# Computational notebook: a 63-residue minibinder against an archaeal metallopeptidase domain

The target is a metallopeptidase domain-containing protein from Candidatus Bathyarchaeota archaeon, possibly one domain of a longer chain.

Target sequence: MKEIDIVECRRIFRKVKHTVKRIAGIERPSLTLAIQKLPPHIEAYHPVGTHYVVINRDLLSRIFSMTDSRETIESYLFPLLLHEYLHSFGFDENYTYHLTIEICSRVFGEDSLATHIAKYGVSSVIGRVESEENGRRSSVEVIGDLDLDNQSYIA

Starting binder sequence: NPRRLLRGMLRKLRRRLPRALRRAEELRRAGRSPEEIQEAYERLAGEDVTHDEYAVFMGWLMQ

The outcomes below come from predicted interface scores and the structures are computed models; no affinity is measured. Each trial applies one or more mutations to the baseline, meaning the best design so far.

The modelled site is a largely loop-built surface on the target, running from Gln36 to Thr50, with Glu84, His87 and Glu93 on helices beside it. Glu84 and His87 fall within an HExxH motif, the zinc-binding signature of many metallopeptidases. In the starting binder, helix 1 rests Leu6 and Met9 on target Val48. Helix 4 supplies His51, Tyr54, Ala55, Met58 and Met62, which face the target's loops. Helix 3 and the loop after it bring polar and charged side chains towards target residues Gln36, Arg128 and Arg137.

## Trial 1: E35Q

The binder's Glu35 sits on helix 3, where it packs against target Arg137. The mutation removes its negative charge and keeps nearly the same size.

Applied to this binder, E35Q is predicted to be neutral for binding the target. The baseline stays. Gln35 makes only slight contact with target Ser138, so the contact between Glu35 and Arg137 is probably dispensable here.

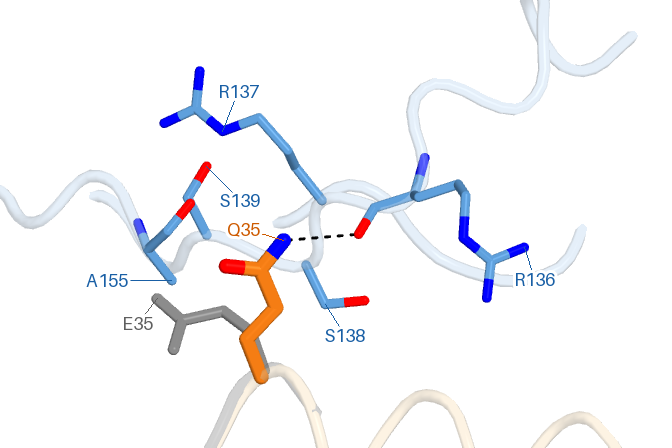
Close-up of E35Q, with the old side chain gray, the new one orange and target residues including Arg137 and Ser138 blue. Throughout, dashed lines are the polar contacts of just the one model drawn; the text counts only contacts that most of the models share.

## Trial 2: E35M + E39T

Both positions are on helix 3. The binder's Glu35 packs on target Arg137, and Glu39 brushes the same arginine.

Benchmarked against the baseline, the E35M + E39T variant is predicted to rank equally for binding. The baseline is unchanged. Met35 lightly touches target Arg137 and Ser139, while Thr39 has no lasting target contact. This edge of helix 3 seems tolerant, presumably because its contacts are light to begin with.

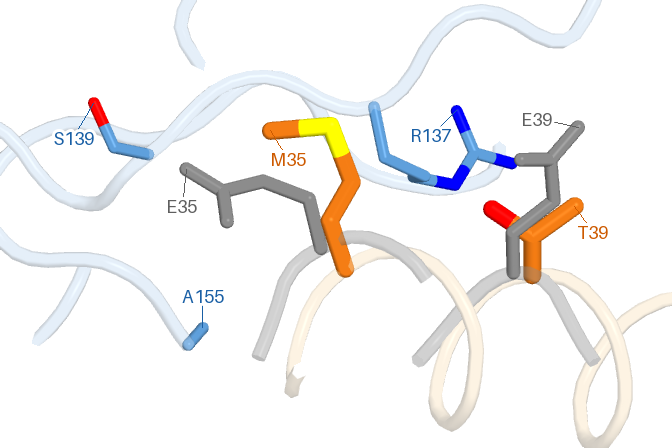
Close-up of E35M + E39T beside target residues Arg137 and Ser139.

## Trial 3: H51N

His51 opens the binder's helix 4. Its side chain hydrogen-bonds to the backbone of target Ala44 and to target Glu84, and it also packs on target Tyr45.

Were the binder to take on H51N, the expected result would be a loss of binding. The baseline stays. Asn51 keeps the hydrogen bond to the Ala44 backbone but loses Tyr45 and Glu84. New packing appears elsewhere, from the binder's Glu42, Ala55 and Met62, without rescuing the prediction. The smaller asparagine, lacking an aromatic ring, probably cannot cover all of histidine's roles.

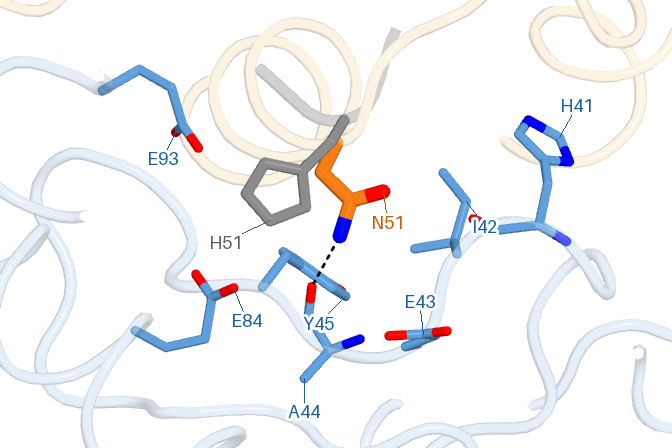
Close-up of H51N beside target residues Ala44, Tyr45 and Glu84.

## Trial 4: M58L

Met58 lies on the binder's helix 4 and packs on target Tyr45. The mutation swaps one hydrophobic side chain for another, branched instead of linear.

Against the target, M58L makes for a much worse binder, according to the prediction. The baseline stays. The model does not place this variant reliably, so its contacts cannot be read. Since both residues are hydrophobic, side-chain shape may be what matters.

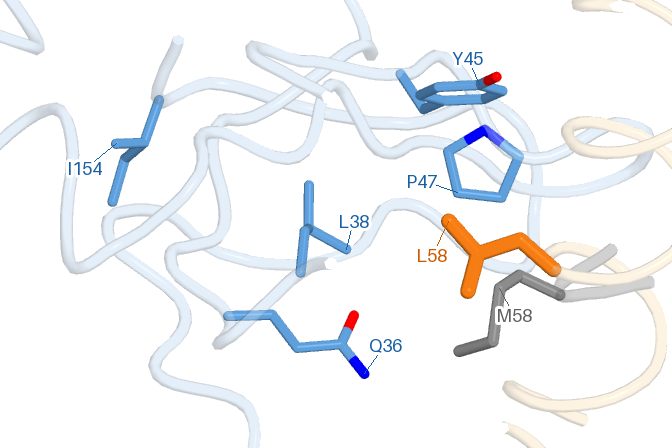
Close-up of M58L beside target residues Tyr45 and Pro47.

## Trial 5: D52I + A55L

Both positions are on the binder's helix 4. Asp52 sits near target Glu93, a pairing of like charges. Ala55 shares a backbone-to-backbone hydrogen bond with target Val48.

D52I + A55L on the binder: predicted binding far down vs. the baseline, which stays. No dependable placement emerges, and the pair is not split, so the blame cannot be assigned. One possibility is that leucine is too bulky where alanine sits close to the target.

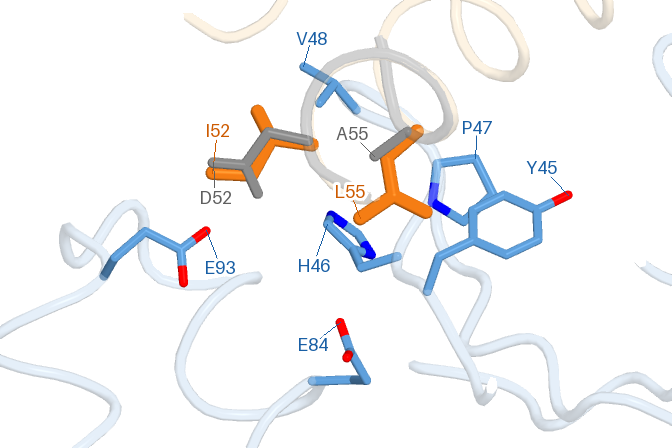
Close-up of D52I + A55L laid onto the earlier design's pose, beside target residues Tyr45, Val48 and Glu93.

## Trial 6: Q38R

Gln38 is on the binder's helix 3 and hydrogen-bonds to target Gln36. The mutation brings in a longer, positively charged side chain.

Here's the takeaway for Q38R: predicted binding improves. This variant becomes the new baseline. Arg38 packs on target Gln36 and hydrogen-bonds to the backbone of target Lys37. The likely gain is reach, as the longer side chain engages two neighbouring target residues.

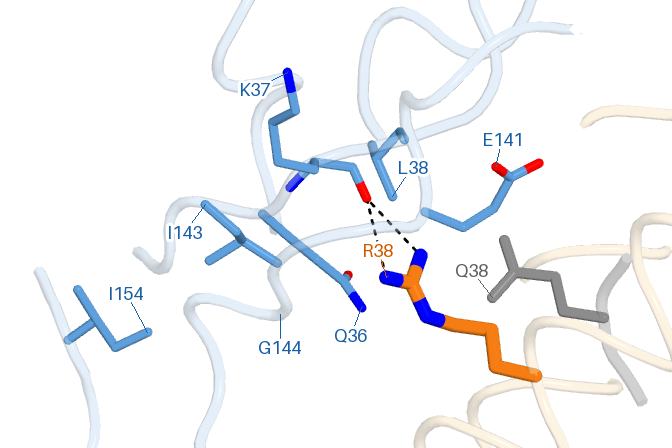
Close-up of Q38R beside target residues Gln36, Lys37 and Leu38.

## Trial 7: P2G + E47M

Pro2, near the start of the binder's helix 1, has no lasting target contact. Glu47 is in the loop before helix 4. It forms a salt bridge with target Arg128 in the starting design, but in the current baseline it only grazes target His41.

Applied to this binder, P2G + E47M is predicted to be beneficial for binding the target, and the variant becomes the new baseline. Gly2 still touches nothing on the target, whereas Met47 packs on His41. That added packing may contribute, though the two mutations are never separated.

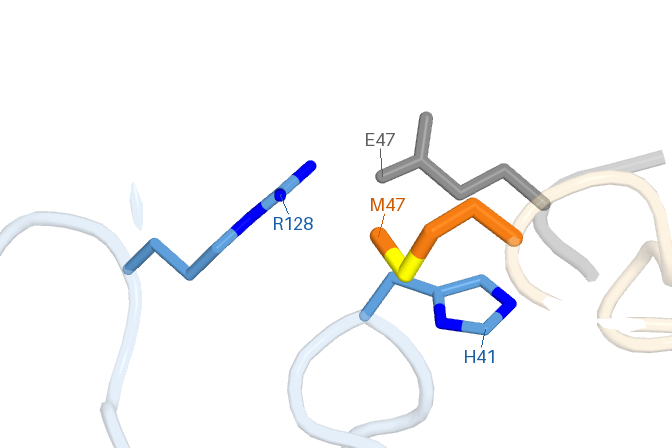
Close-up of E47M beside target residues His41 and Arg128.

## Trial 8: E42K

Glu42 is on the binder's helix 3. It forms a salt bridge with target Arg137 in the starting design and packs on target Pro39 in the current baseline. The mutation reverses its charge.

Benchmarked against the baseline, the E42K variant is predicted to rank far lower for binding. The baseline stays. Lys42 still packs on Pro39, and the binder's Arg38 even gains packing on target Gln36, so the contacts do not explain the drop. Repulsion from nearby positive target residues is a plausible cause.

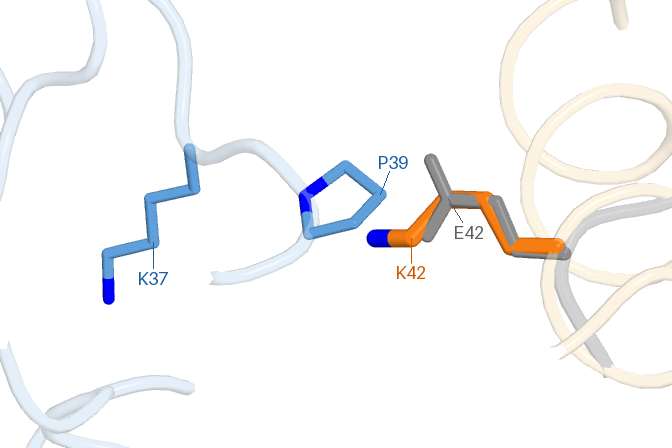
Close-up of E42K beside target residues Lys37 and Pro39.

## Trial 9: E35R + A55S

In this baseline the binder's Glu35 packs on target Val140. Ala55 packs on target Tyr45 and keeps its backbone hydrogen bond with target Val48.

Were the binder to take on E35R + A55S, the expected result would be no change in binding. The baseline stays. Arg35 forms a salt bridge with target Asp149, packs on it, and adds a hydrogen bond from its own backbone. Ser55 retains the Val48 bond but loses the Tyr45 packing. The gain at one position may offset the loss at the other.

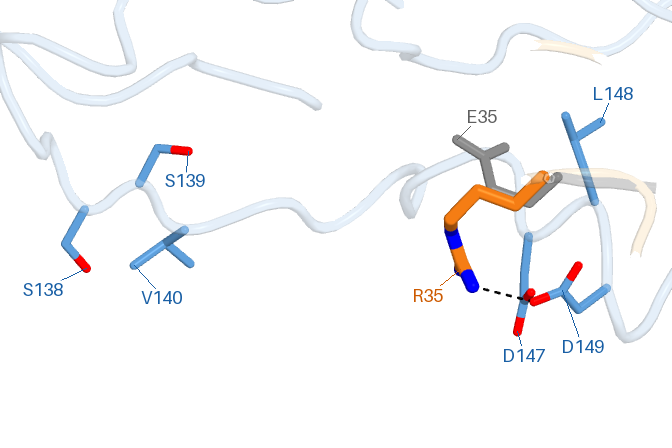
Close-up of E35R beside target residues Val140 and Asp149.

## Trial 10: M47T + A55I

The binder's Met47 packs on target His41. Ala55, on helix 4, packs on target Tyr45 and bonds through its backbone to target Val48.

Against the target, M47T + A55I is predicted to make for a much worse binder. The baseline stays. The model gives no trustworthy placement, and the two mutations cannot be told apart. Threonine offers less hydrophobic surface than methionine, and isoleucine is much bulkier than alanine; either could hurt.

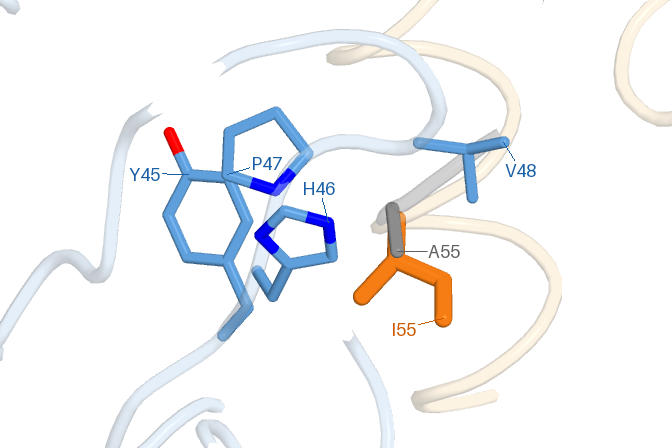
Close-up of A55I beside target residues Tyr45, His46 and Val48.

## Trial 11: R38V + G59Y

The binder's Arg38 makes light contact with target Gln36, Lys37, Ser138 and Val140. Gly59, on helix 4, skims target Pro47, Val48 and Thr50.

R38V + G59Y on the binder: predicted binding far down vs. the baseline, which stays. The variant has no reliable placement, and the effects are not separated. A large tyrosine may not fit where glycine already lies against the target.

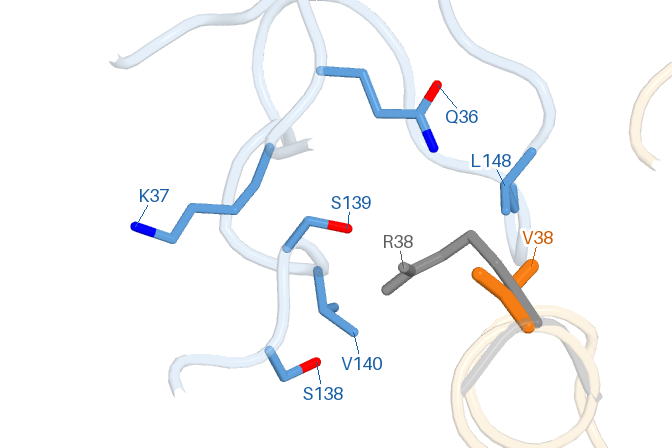
Close-up of R38V laid onto the earlier design's pose, beside target residues Gln36, Lys37 and Val140.

## Trial 12: R38Y + A55Y

The same light contacts surround the binder's Arg38. Ala55 again packs on target Tyr45 and holds its backbone bond to target Val48. Both positions receive a tyrosine.

Here's the takeaway for R38Y + A55Y: predicted binding deteriorates sharply. The baseline stays. With the placement uncertain, no new contacts can be trusted. Bulk at position 55 is again a possible cause, but the lost arginine may matter too.

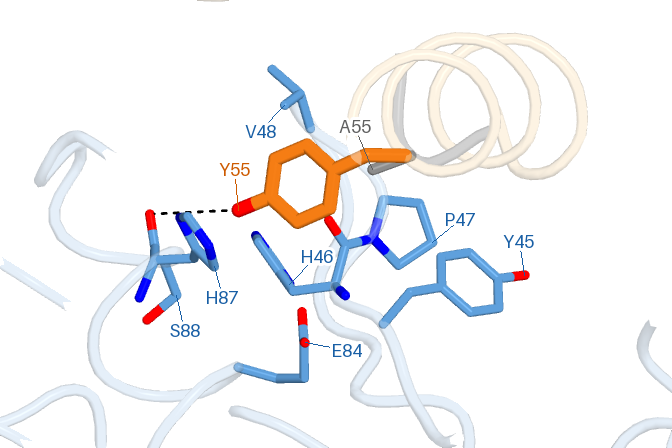
Close-up of A55Y beside target residues Tyr45, Val48 and His87.

## Trial 13: D52G + M58L

The binder's Asp52 sits near the like-charged target Glu93, and Met58 packs on target Tyr45. Both are on helix 4.

Applied to this binder, D52G + M58L is predicted to be highly detrimental to binding the target. The baseline stays, and the model settles on no clear placement. M58L alone is also predicted to be far worse in an earlier baseline, so it may account for much of this result; the share due to D52G stays unknown.

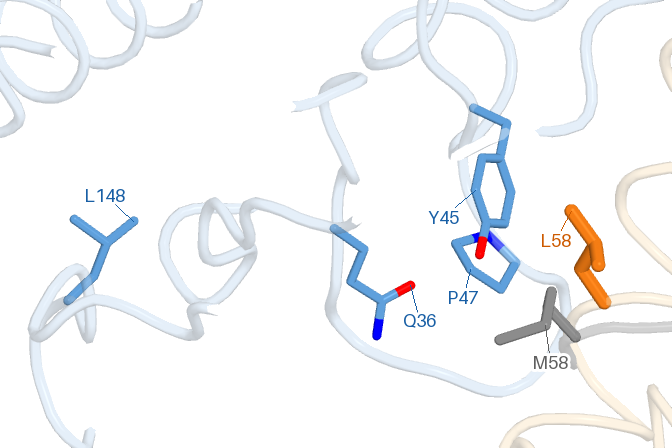
Close-up of M58L beside target residues Gln36, Tyr45 and Pro47.

## Trial 14: S33A + Y54E

Ser33, in a binder loop, has no lasting target contact. Tyr54, on helix 4, packs on target Leu38, Pro39, Ile42 and Tyr45.

Benchmarked against the baseline, the S33A + Y54E variant is predicted to rank far lower for binding. The baseline stays. Contacts cannot be read from so uncertain a model. The pair is not split, but a charged glutamate is probably a poor substitute for an aromatic ring among hydrophobic neighbours.

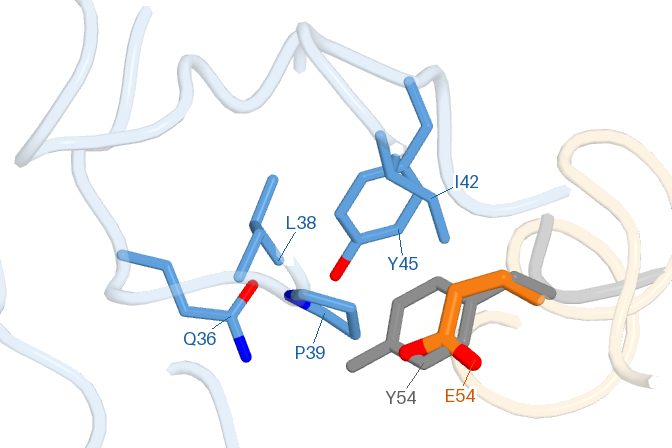
Close-up of Y54E beside target residues Leu38, Pro39, Ile42 and Tyr45.

## Trial 15: E42R + A55V

The binder's Glu42 packs on target Pro39. Ala55 packs on target Tyr45 and bonds to the Val48 backbone.

Were the binder to take on E42R + A55V, the expected result would be a severe loss of binding. The baseline stays, and the placement is unreliable. E42K, tested alone, also drops far, so charge reversal at position 42 is a likely contributor; valine's part is unresolved.

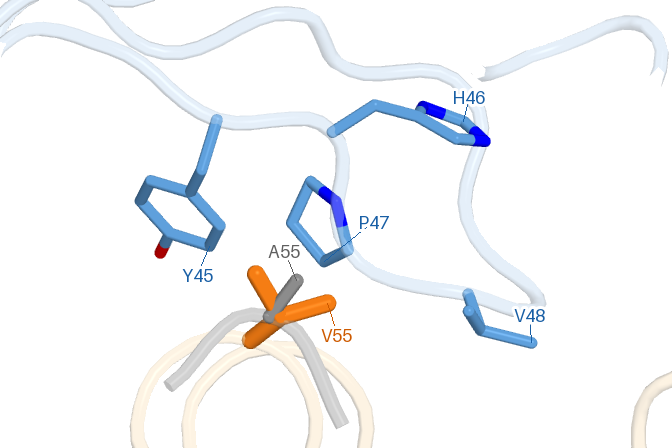
Close-up of A55V beside target residues Tyr45, Pro47 and Val48.

## Trial 16: E35Q + A55M

The binder's Glu35 packs on target Val140, while Ala55 keeps its usual contacts with target Tyr45 and Val48.

Against the target, E35Q + A55M is predicted to make for a much worse binder. The baseline stays. Gln35 only grazes target Ile143 and Gly144. Met55 packs on Tyr45, His46, Val48 and His87 and retains the backbone bond. These richer contacts do not explain the fall; an unseen cost of fitting the larger side chain is possible.

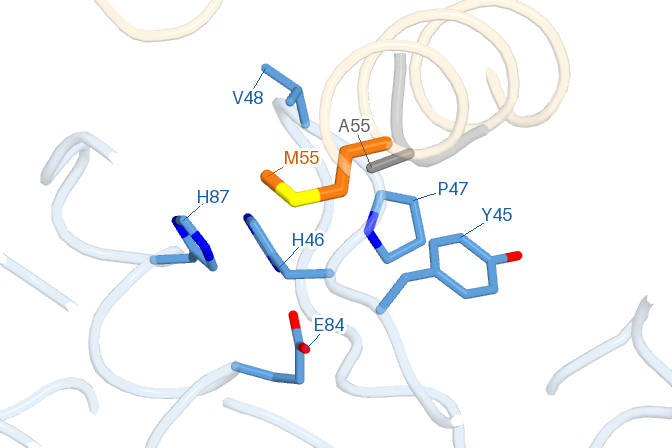
Close-up of A55M beside target residues Tyr45, His46, Val48 and His87.

## Trial 17: E35V + R38H

Both positions are on the binder's helix 3. Glu35 packs on target Val140, and Arg38 lightly touches target Gln36, Lys37, Ser138 and Val140.

E35V + R38H on the binder: predicted binding far down vs. the baseline, which stays. Val35 packs on target Val140 and Ile143, and His38 on Ile143, but the whole binder shifts. Packing by the binder's Glu42 on Pro39, Met47 on His41 and His51 on Glu84 disappears. Those losses probably outweigh the new hydrophobic contacts.

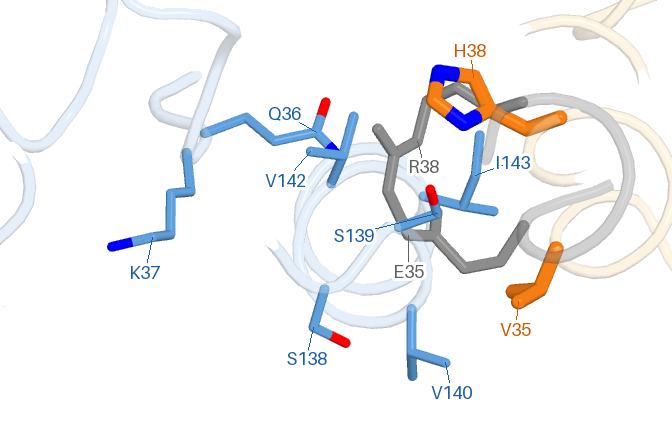
Close-up of E35V + R38H beside target residues Gln36, Val140 and Ile143.

## Trial 18: L21F + Y41F

Leu21 is on the binder's helix 2 and Tyr41 on helix 3. Neither has a lasting target contact.

Here's the takeaway for L21F + Y41F: predicted binding improves. The variant becomes the new baseline. Neither phenylalanine touches the target, so the contacts do not explain the gain. An indirect effect within the binder is possible, but the model does not establish one.

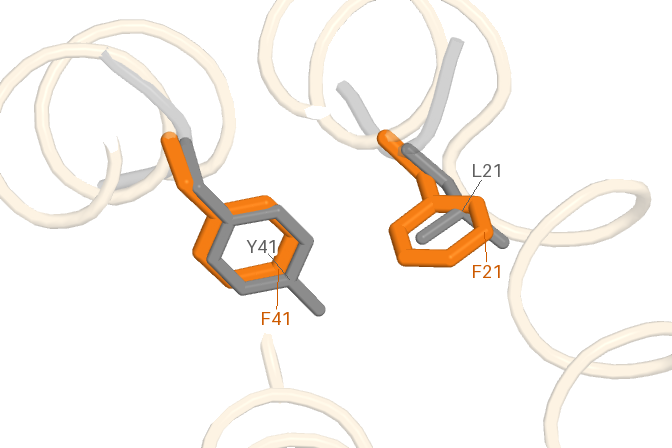
Close-up of L21F + Y41F, with no target residue near enough to be drawn.

## Trial 19: L6P + M47E

The binder's Leu6, on helix 1, packs on target Val48. Met47 packs on target His41.

Applied to this binder, L6P + M47E is predicted to be detrimental to binding the target. The baseline stays. Pro6 only skims Val48, though the binder's Leu5 now packs there. Glu47 packs on His41 and forms a salt bridge with target Arg128. Elsewhere, Tyr54 loses a hydrogen bond to target Gln36 and Ala55 its packing on Tyr45. Proline generally disfavours a helix interior, a likely but unisolated cause.

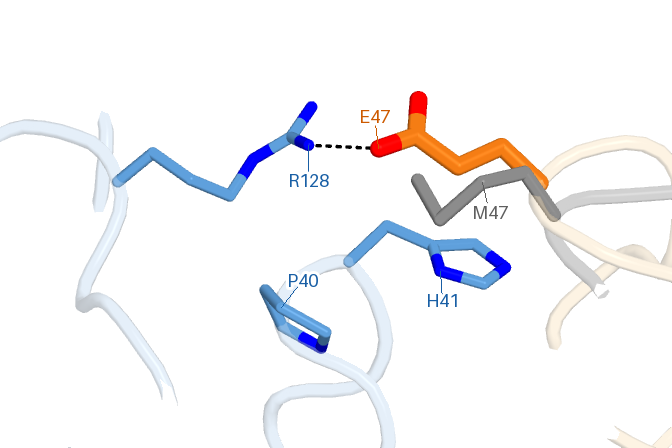
Close-up of M47E beside target residues Pro40, His41 and Arg128.

## The resulting design

The best design is the baseline set in Trial 18. It carries P2G, L21F, Q38R, Y41F and E47M, and is predicted to bind far better than the starting binder.

Final binder sequence: NGRRLLRGMLRKLRRRLPRAFRRAEELRRAGRSPEEIREAFERLAGMDVTHDEYAVFMGWLMQ

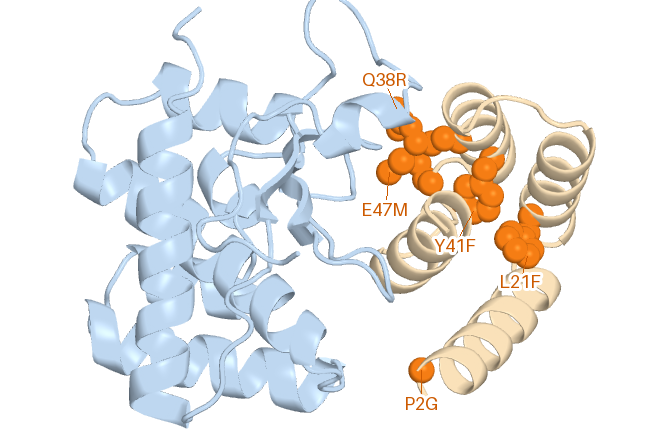
The whole final complex, target pale blue and binder pale orange, with the side chains that differ from the start as orange spheres.

## What this target wants from a binder

The predictions favor a helix 4 that lies close to the target's loops. Position 51 favors histidine, which reaches Ala44, Tyr45 and Glu84 together. Position 58 favors methionine over leucine. Position 54 appears to want an aromatic side chain among Leu38, Pro39, Ile42 and Tyr45, although its only test is paired with another mutation. Position 55 seems to need something small: serine is tolerated in a pair, while every larger replacement appears in a variant that falls far, always with a partner.

On helix 3, position 42 favors a negative charge, and reversing it is best avoided. Position 38 favors arginine over glutamine; valine, tyrosine and histidine all appear in failing pairs. Position 35 is more forgiving, accepting glutamine alone, and methionine or arginine in pairs.

Hydrophobic contact with His41 from position 47 and with Val48 from position 6 looks useful, but neither is isolated. Met9 and Met62 also pack on the target and remain untested. Asp52, near the like-charged Glu93, is an open question, since both of its replacements come with other mutations. Finally, more contacts do not guarantee a better prediction, and changes away from the interface can accompany a gain.